Student: The target is an HTH hxlR-type domain-containing protein from Actinomycetes.

Target sequence: MLQWQAEHVCSADQKSLTREILTRLGDKWTMLVVSTLAAGPQRFGSLLAQINGLSHRMLTVTLRALERDGLVSRTAYAEVPPRVEYELTPLGGTLIEIVGTVIDWVDGHQGEVRENRAAFDA

Starting minibinder: SLEEELEEAIEKLESVDPTDDPTNIIIVAAYLYRIAKLIRAMRESGSGSEGLISRVLRRLEALEEEAAKKSKQAQTMFSVALKRLQ

Predicted structure:
């Protein structure tokens, strides 16, 4: 019983994290922020200026969530005033690689998918 | 090979319309990240592929110029990546 419950709790905890990560991968603002950071470090103002429609509040929430999960790091450089940059971590980089794999799948199978759709719609 | 992968990645990136469309931005990011990772791996291995790397960097510069006509976000992503790879 206790071993089953411990395994079940660990499995449920993993499923919850999986759901959260899958939700982030489907979130427009999260993916745009991660994508912009894939090119290199950016200041908050630079991210805000680049991403159309992104509010200051949404960027704050998005960066905090990404930082909490270790996908983005925040660095404050000793300057006057301090310079703050956000950067994709190596773990965050693995998410961009996964997205690249999805893009590769679409590129390699879009002909078949389009043919199947055409047949269905006929 | 790393060289074949790099050439394929830059060709794929050149086929993307660099507008502000979220899908286009995500695709640009994925290929840019891959290109950067490949270039770093090639330099670390000492493969002697610096001629190819230089040609890819020039192609990225051309992409930055084209992106500037359509998307500040895409243009900035190219600019930042180029600065780190130079």
């Amino acid at each position: 019983m206790l071993q089953w419950q411990a395994e079940h709790v660990c499995s449920a905890d993993q499923k919850s994290l999986t759901r959260e990560i899958l939700t982030r991968l489907g979130d427009k603002w999260t993916m745009l922020v991660v994508s912009t950071l894939a090119a290199g470090p950016q200041r908050f103002g630079s991210l805000l200026a680049q991403i159309n429609g992104l509010s200051h509040r949404m960027l704050t929430v998005t960066l905090r969530a990404l930082e909490r999960d270790g996908l983005v790091s925040r660095t404050a450089y000793a300057e006057v005033p301090p310079r703050v940059e956000y950067e994709l971590t190596p773990l965050g980089g693995t998410l961009i690689e996964i997205v690249g794999t999805v893009i590769d799948w679409v590129d390699g199978h879009q002909g078949e998918v389009r043919e199947n759709r055409a047949a269905f719609d006929a | 090979s790393l060289e074949e992968e790099l050439e394929e990645a830059i060709e794929k990136l050149e086929s993307v319309d660099p507008t502000d469309d979220p899908t286009n931005i995500i695709i640009v990011a994925a290929y840019l990240y891959r290109i950067a990772k490949l270039i770093r791996a090639m330099r670390e291995s000492g493969s002697g592929s610096e001629g190819l790397i230089s040609r890819v960097l020039r192609r990225l510069e051309a992409l930055e110029e084209e992106a500037a006509k359509k998307s500040k976000q895409a243009q900035t992503m190219f600019s930042v990546a180029l600065k780190r790879l130079q």

The structures and binding outcomes here are predictions, with no measured affinities behind them.

What does Tyr33→Lys do to the binder?

Tutor: Tyr33 lies against the target's Ala38, Gly93, Ile96 and Glu97. Predicted binding is weaker, so the starting design stays. Lysine gains a salt bridge to Glu97 but loses Ala38, suggesting that a broad ring covers this patch better.

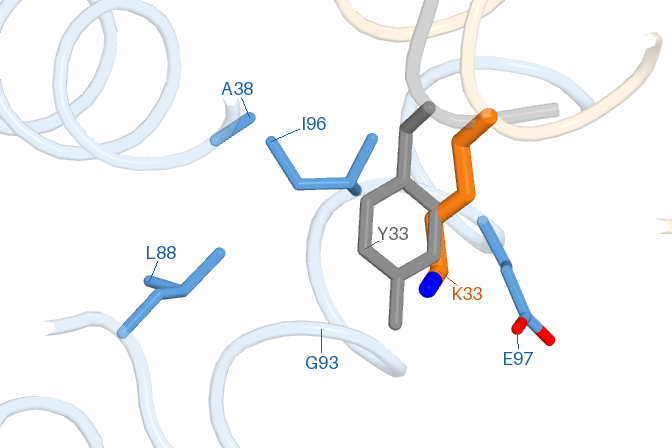
Tyr33→Lys near the target's Ala38, Ile96 and Glu97, with the old side chain gray, the new one orange and target residues blue. In every panel, a dashed line is a polar contact in that particular model; the discussion ignores those that don't recur across predictions.

Student: And Gln73→His?

Tutor: Gln73, in the binder's fourth helix, hydrogen-bonds to the target's Thr36 and contacts Gln50. This is a predicted gain, and becomes the current lead. Histidine keeps those contacts, hydrogen-bonds to Gln50's backbone and reaches Ile51. Its polar ring probably combines bonding with a flat packing surface.

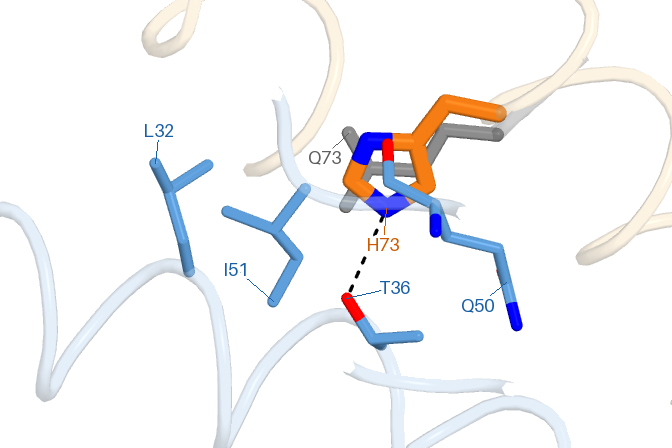
Gln73→His beside the target's Thr36, Gln50 and Ile51.

Student: What about Ala29→Pro?

Tutor: Ala29, in the second helix, sits against the target's Ser35. Computed binding goes down sharply. Proline still touches Ser35, but binder His73 loses its bond to the target's backbone. Proline may distort the helix or crowd a tight spot.

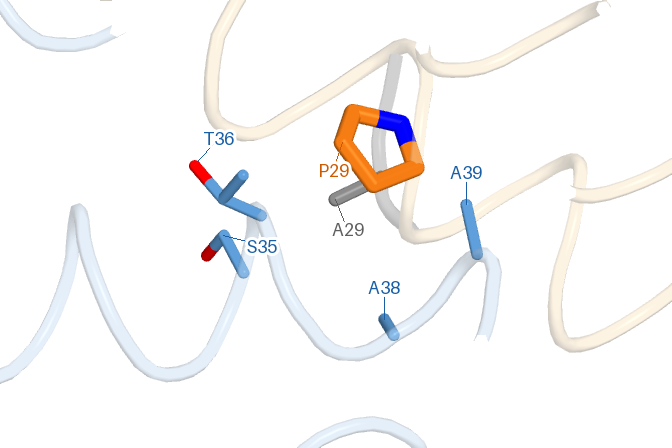
Ala29→Pro beside the target's Ser35.

Student: Arg84→Met?

Tutor: Arg84 touches the target's Gly40 and pairs with Glu87. Predicted binding holds level, and the current lead stays. Methionine contacts the target's Pro41 instead, so that salt bridge seems dispensable.

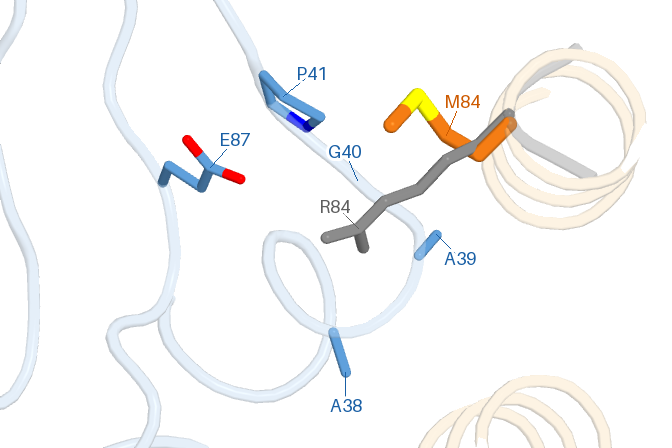
Arg84→Met near the target's Gly40, Pro41 and Glu87.

Student: How does Ala29→Leu fare?

Tutor: It replaces the methyl group facing the target's Ser35, and brings a large predicted loss. No reliable bound arrangement emerges. Leucine suits helices, so lack of room is the likelier explanation.

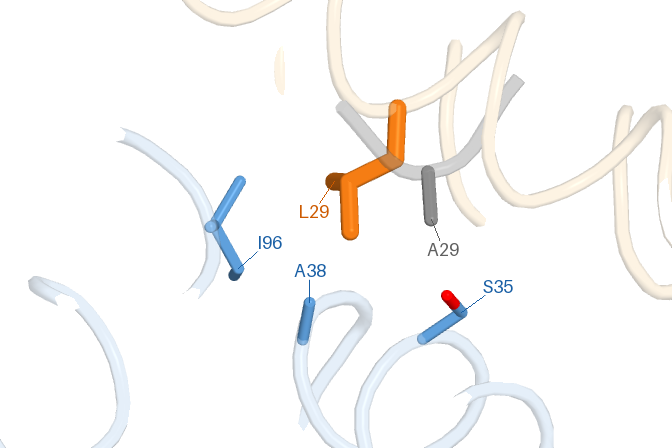
Ala29→Leu near the target's Ser35, Ala38 and Ile96.

Student: And Lys37→Arg?

Tutor: Lys37 rests against the target's Glu97 in a salt bridge. Computed binding is essentially unchanged, and the mutant is set aside. Arginine only grazes Glu97, so close pairing may matter little.

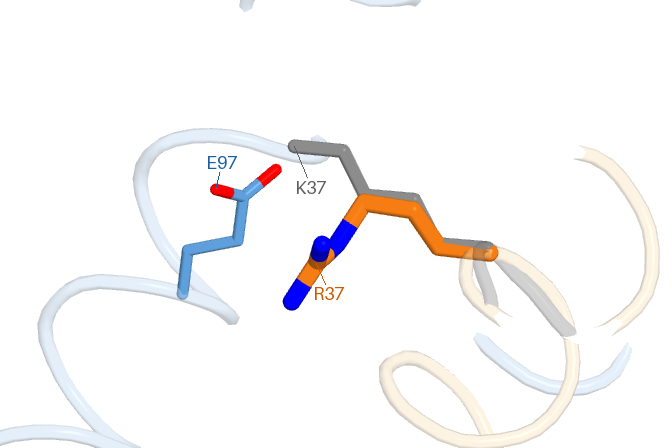
Lys37→Arg beside the target's Glu97.

Student: What happens with Pro22→Trp/Ile25→Gly/Lys37→Asn?

Tutor: Pro22 and Ile25 cover the target's Leu32, while Lys37 pairs with Glu97. Predicted binding is much weaker. Tryptophan reaches the target's Lys28 and Leu32, but glycine makes no lasting contact and asparagine hardly meets Glu97. Lost packing and a floppier helix could both contribute.

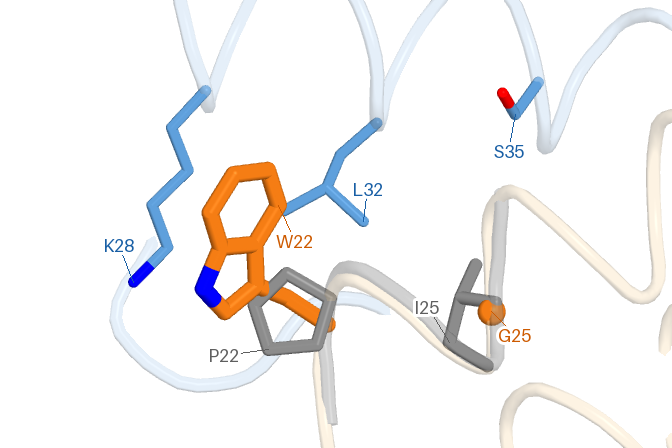
Pro22→Trp/Ile25→Gly near the target's Lys28 and Leu32.

Student: Asp20→Trp/Pro22→Leu/Ala81→Ile?

Tutor: The old residues respectively hydrogen-bond to the target's Asn52, touch Leu32 and touch Ala39. Computed binding goes down. Leucine and isoleucine keep their partners, while tryptophan finds no stable one. The extra hydrophobic bulk apparently buys little, though no replacement can be singled out.

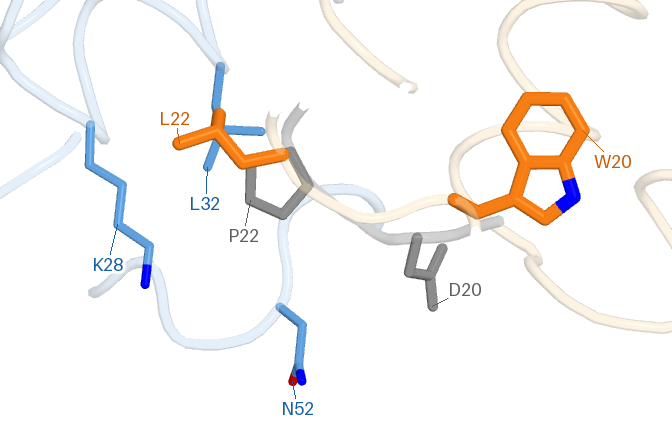
Pro22→Leu/Asp20→Trp near the target's Leu32 and Asn52.

Student: What about Ser1→Gly?

Tutor: Ser1 has no persistent target contact. Predicted binding stays about the same, and the current lead stands. Glycine makes none either. Binder Asp20 loses its bond to the target's Asn52, which hints that this bond is optional.

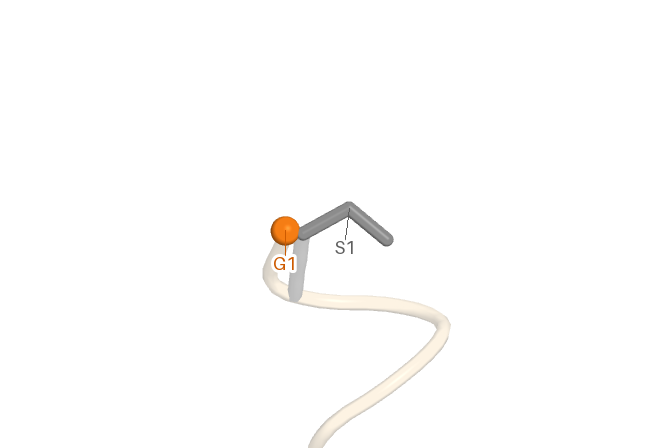
Ser1→Gly, with no target residue close enough to draw.

Student: And Asp20→Ser/Ala30→Asn/Tyr31→Glu?

Tutor: Asp20 bonds to the target's Asn52, Ala30 brushes Ile96, Gly100 and Ile103, and Tyr31 brushes Ile103. The mutant is predicted to diminish binding greatly. Serine loses the bond, asparagine bonds to Ile96's backbone and touches Ile103, and glutamate lands near the target's Asp104. Charge repulsion and crowding are plausible causes.

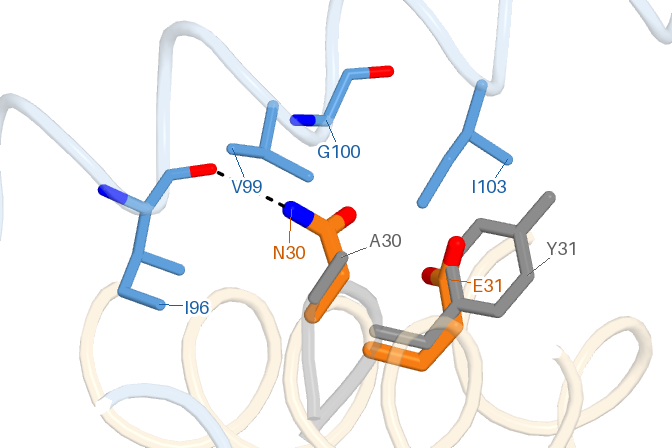
Ala30→Asn/Tyr31→Glu near the target's Ile96, Gly100 and Ile103.

Student: How about Asp20→Leu/Arg34→Asn/Val80→Ser?

Tutor: Asp20 bonds to the target's Asn52, Arg34 pairs with Asp104, and Val80 lies against Ala39 and Gly40. The predicted loss is large. Leucine and asparagine have no regular partners, and serine keeps only Ala39. Losing arginine's charge or valine's packing may matter, but their effects are inseparable here.

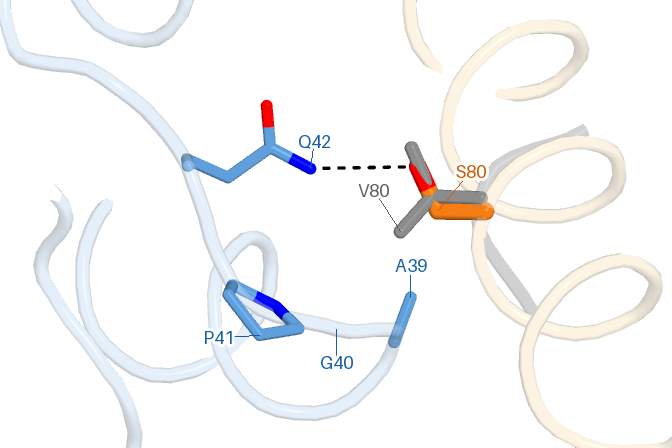
Val80→Ser near the target's Ala39 and Gly40.

Student: Met77→Thr?

Tutor: Met77 spans the target's Thr36 and Ala39. Computed binding goes down. Threonine only skims the target's Ala39 and Gln50, and the binder's hold on Leu32 rearranges. The shorter side chain probably cannot fill methionine's space.

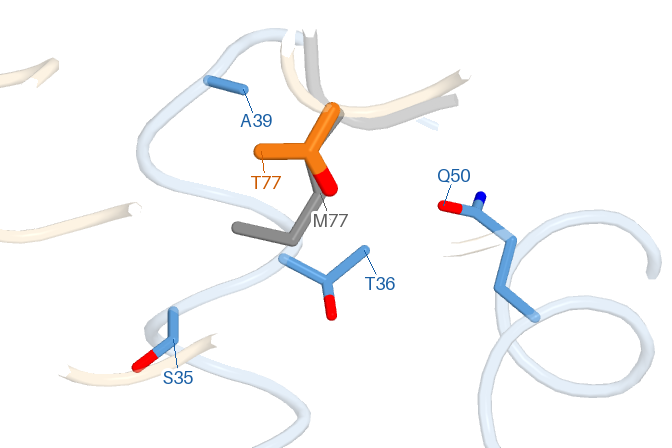
Met77→Thr near the target's Thr36, Ala39 and Gln50.

Student: What does Ile25→Thr/Ala29→Arg/Lys37→Arg do?

Tutor: The old residues meet the target's Leu32, Ser35 and Glu97, respectively. Predicted binding is far weaker. Threonine lets go of Leu32, and Arg37 keeps the salt bridge. Arg29 touches Ser35 and bonds to the target's Gln50, but binder His73 loses its bond to Thr36. Bulk at 29 is again suspect, though not isolated.

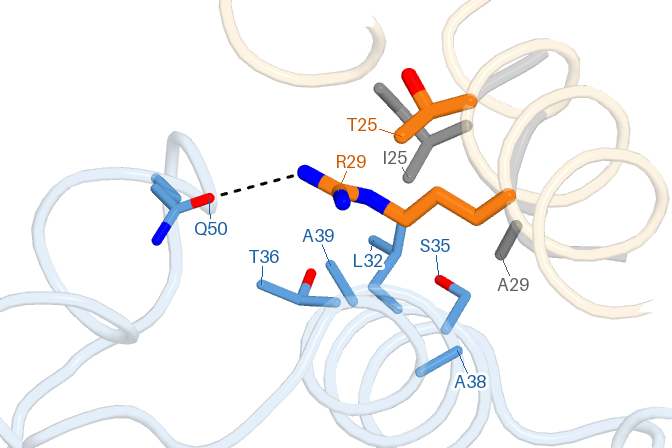
Ala29→Arg/Ile25→Thr near the target's Leu32, Ser35 and Gln50.

Student: And Tyr33→Phe/His73→Leu/Met77→Leu?

Tutor: Tyr33 covers the target's patch from Ala38 to Glu97, His73 bonds to Thr36 and Gln50, and Met77 contacts Thr36 and Ala39. Computed binding drops steeply. Phenylalanine loses Ala38, Leu73 cannot form histidine's hydrogen bonds, and Leu77 loses Ala39. Hydrophobicity alone seems insufficient across these sites.

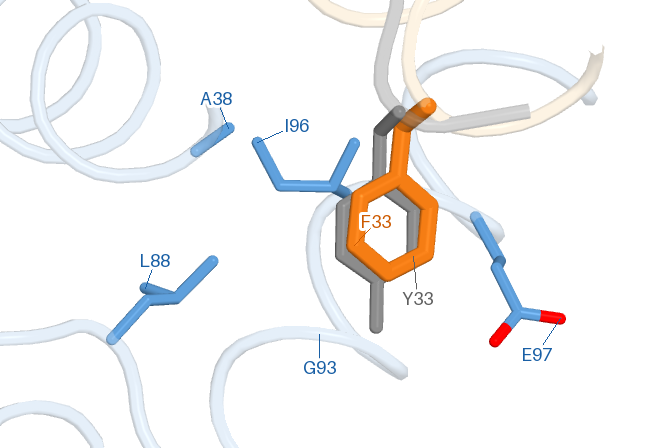
Tyr33→Phe near the target's Ala38, Ile96 and Glu97.

Student: Ile26→Glu?

Tutor: Ile26 lightly touches the target's Met31, Ser35, Val99 and Ile103. There is no appreciable predicted change, so isoleucine stays. Glutamate's contacts are similarly faint, suggesting a site loose enough to tolerate charge.

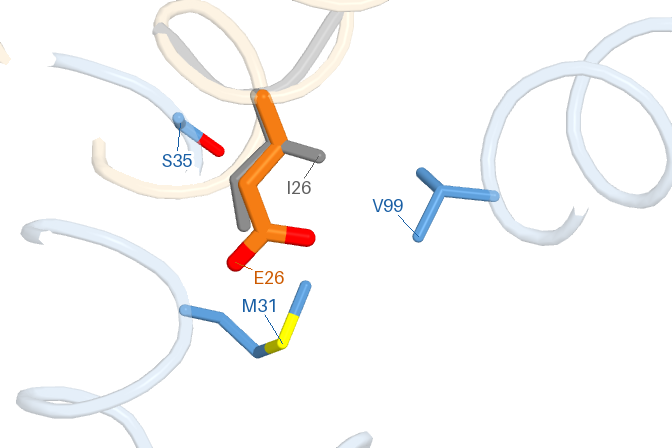
Ile26→Glu near the target's Met31, Ser35 and Val99.

Student: What about Ile26→Glu/Tyr33→Leu/Ala81→Thr?

Tutor: Ile26 grazes the target around Met31, Tyr33 covers its Ala38 patch, and Ala81 touches Ala39. This is a predicted loss. Glutamate contacts Met31 and threonine bonds to Ala39's backbone, but leucine keeps only the target's Gly93 and Ile96. Since Ile26→Glu alone is neutral, the missing ring is a reasonable suspect, although threonine may contribute.

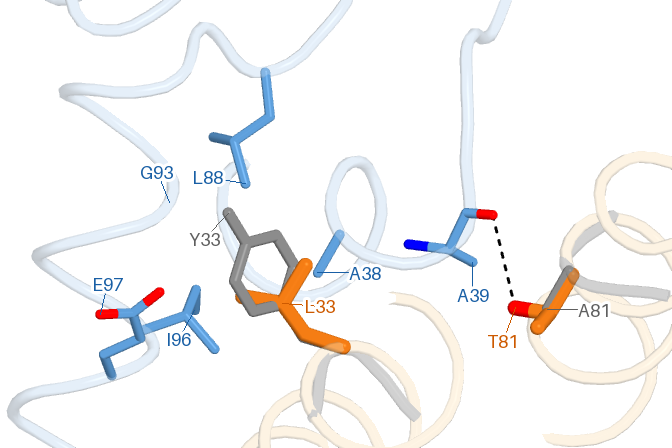
Tyr33→Leu/Ala81→Thr near the target's Ala39, Gly93 and Ile96.

Student: And Ile27→Lys/Ala29→Gly/Val80→Thr?

Tutor: Ile27 touches the target's Ile103, Ala29 touches Ser35, and Val80 touches Ala39 and Gly40. The mutant is predicted to boost binding and becomes the current lead. Lysine keeps Ile103 and pairs with the target's Asp107, while threonine keeps valine's contacts and bonds to Gln42. Glycine only brushes the surface, perhaps relieving crowding. Binder Lys12 switches from the target's Asp107 to Asp104, to which binder Tyr31 now also bonds. No replacement earns the credit alone.

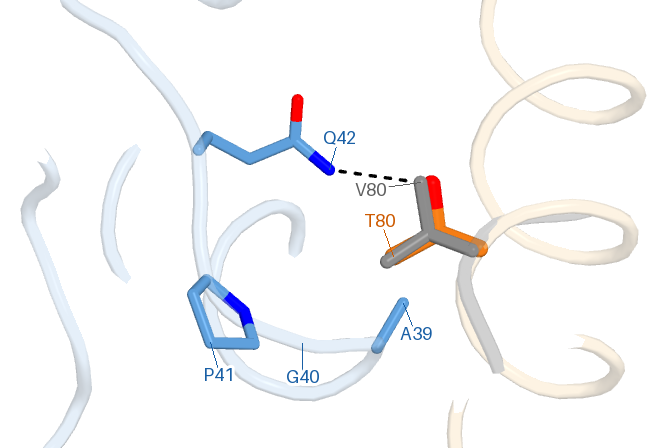
Val80→Thr near the target's Ala39, Gly40 and Gln42.

Student: How does Asp20→Ser/Ala30→Leu/Ala81→Lys fare?

Tutor: Asp20 bonds to the target's Asn52, Ala30 rests against Ile96, and Ala81 grazes Ala39. Computed binding goes down heavily. Serine loses its partner, lysine bonds to the backbone of the target's Ala38, and leucine meets Gly100 and Ile103. Binder Tyr31 loses its contacts and Tyr33 loses Ala38, so leucine may wedge the helices apart, though three replacements cloud the cause.

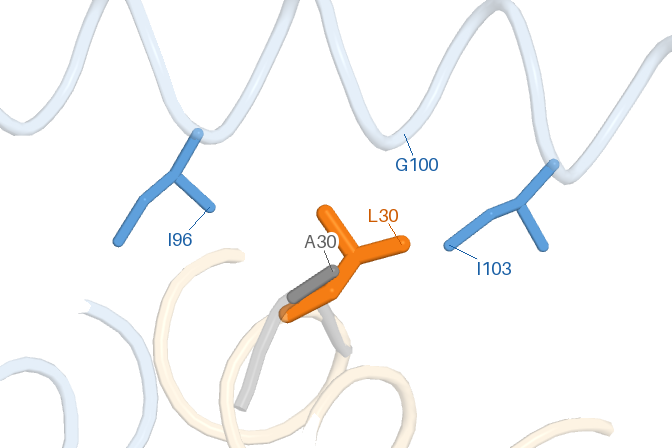
Ala30→Leu near the target's Ile96, Gly100 and Ile103.

Student: Which design is best overall?

Tutor: The one carrying Ile27→Lys/Ala29→Gly/Gln73→His/Val80→Thr. Its modelled interface is confident, and its predicted binding is much stronger than the starting design's.

Final sequence: SLEEELEEAIEKLESVDPTDDPTNIIKVGAYLYRIAKLIRAMRESGSGSEGLISRVLRRLEALEEEAAKKSKHAQTMFSTALKRLQ

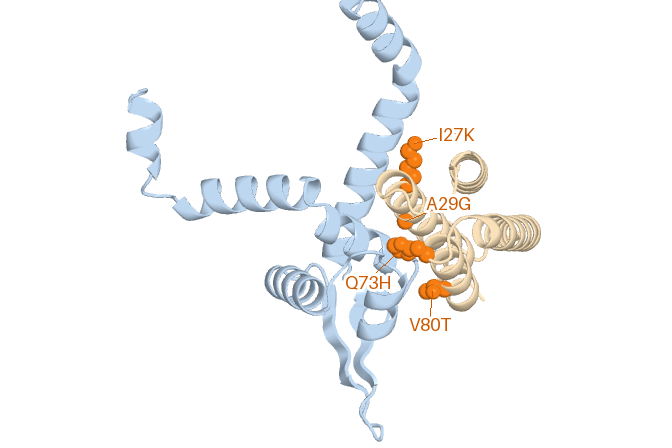
The final complex, with the target pale blue, the binder pale orange and side chains that differ from the start as orange spheres.

Student: What does this target want from a binder?

Tutor: The predictions favor an interface carried mainly by the binder's second and fourth helices. Single replacements support tyrosine at 33 over the target's Ala38 and Ile96, a small residue at 29 facing Ser35, histidine at 73 bonding to Thr36 and Gln50, and methionine's long side chain at 77.

Combined replacements suggest, less firmly, keeping binder position 30 small and 25 hydrophobic against the target's Leu32. They also favor positive charges at 27 and 34 facing the target's Asp107 and Asp104, and threonine at 80 near Gln42. Binder positions 1, 26, 37 and 84 each tolerate the single replacement tried.

The predictions argue against proline or bulk at 29, shortening 77 and giving up tyrosine at 33. More tentatively, they discourage bulk at 30 and a negative charge at 31 beside the target's Asp104.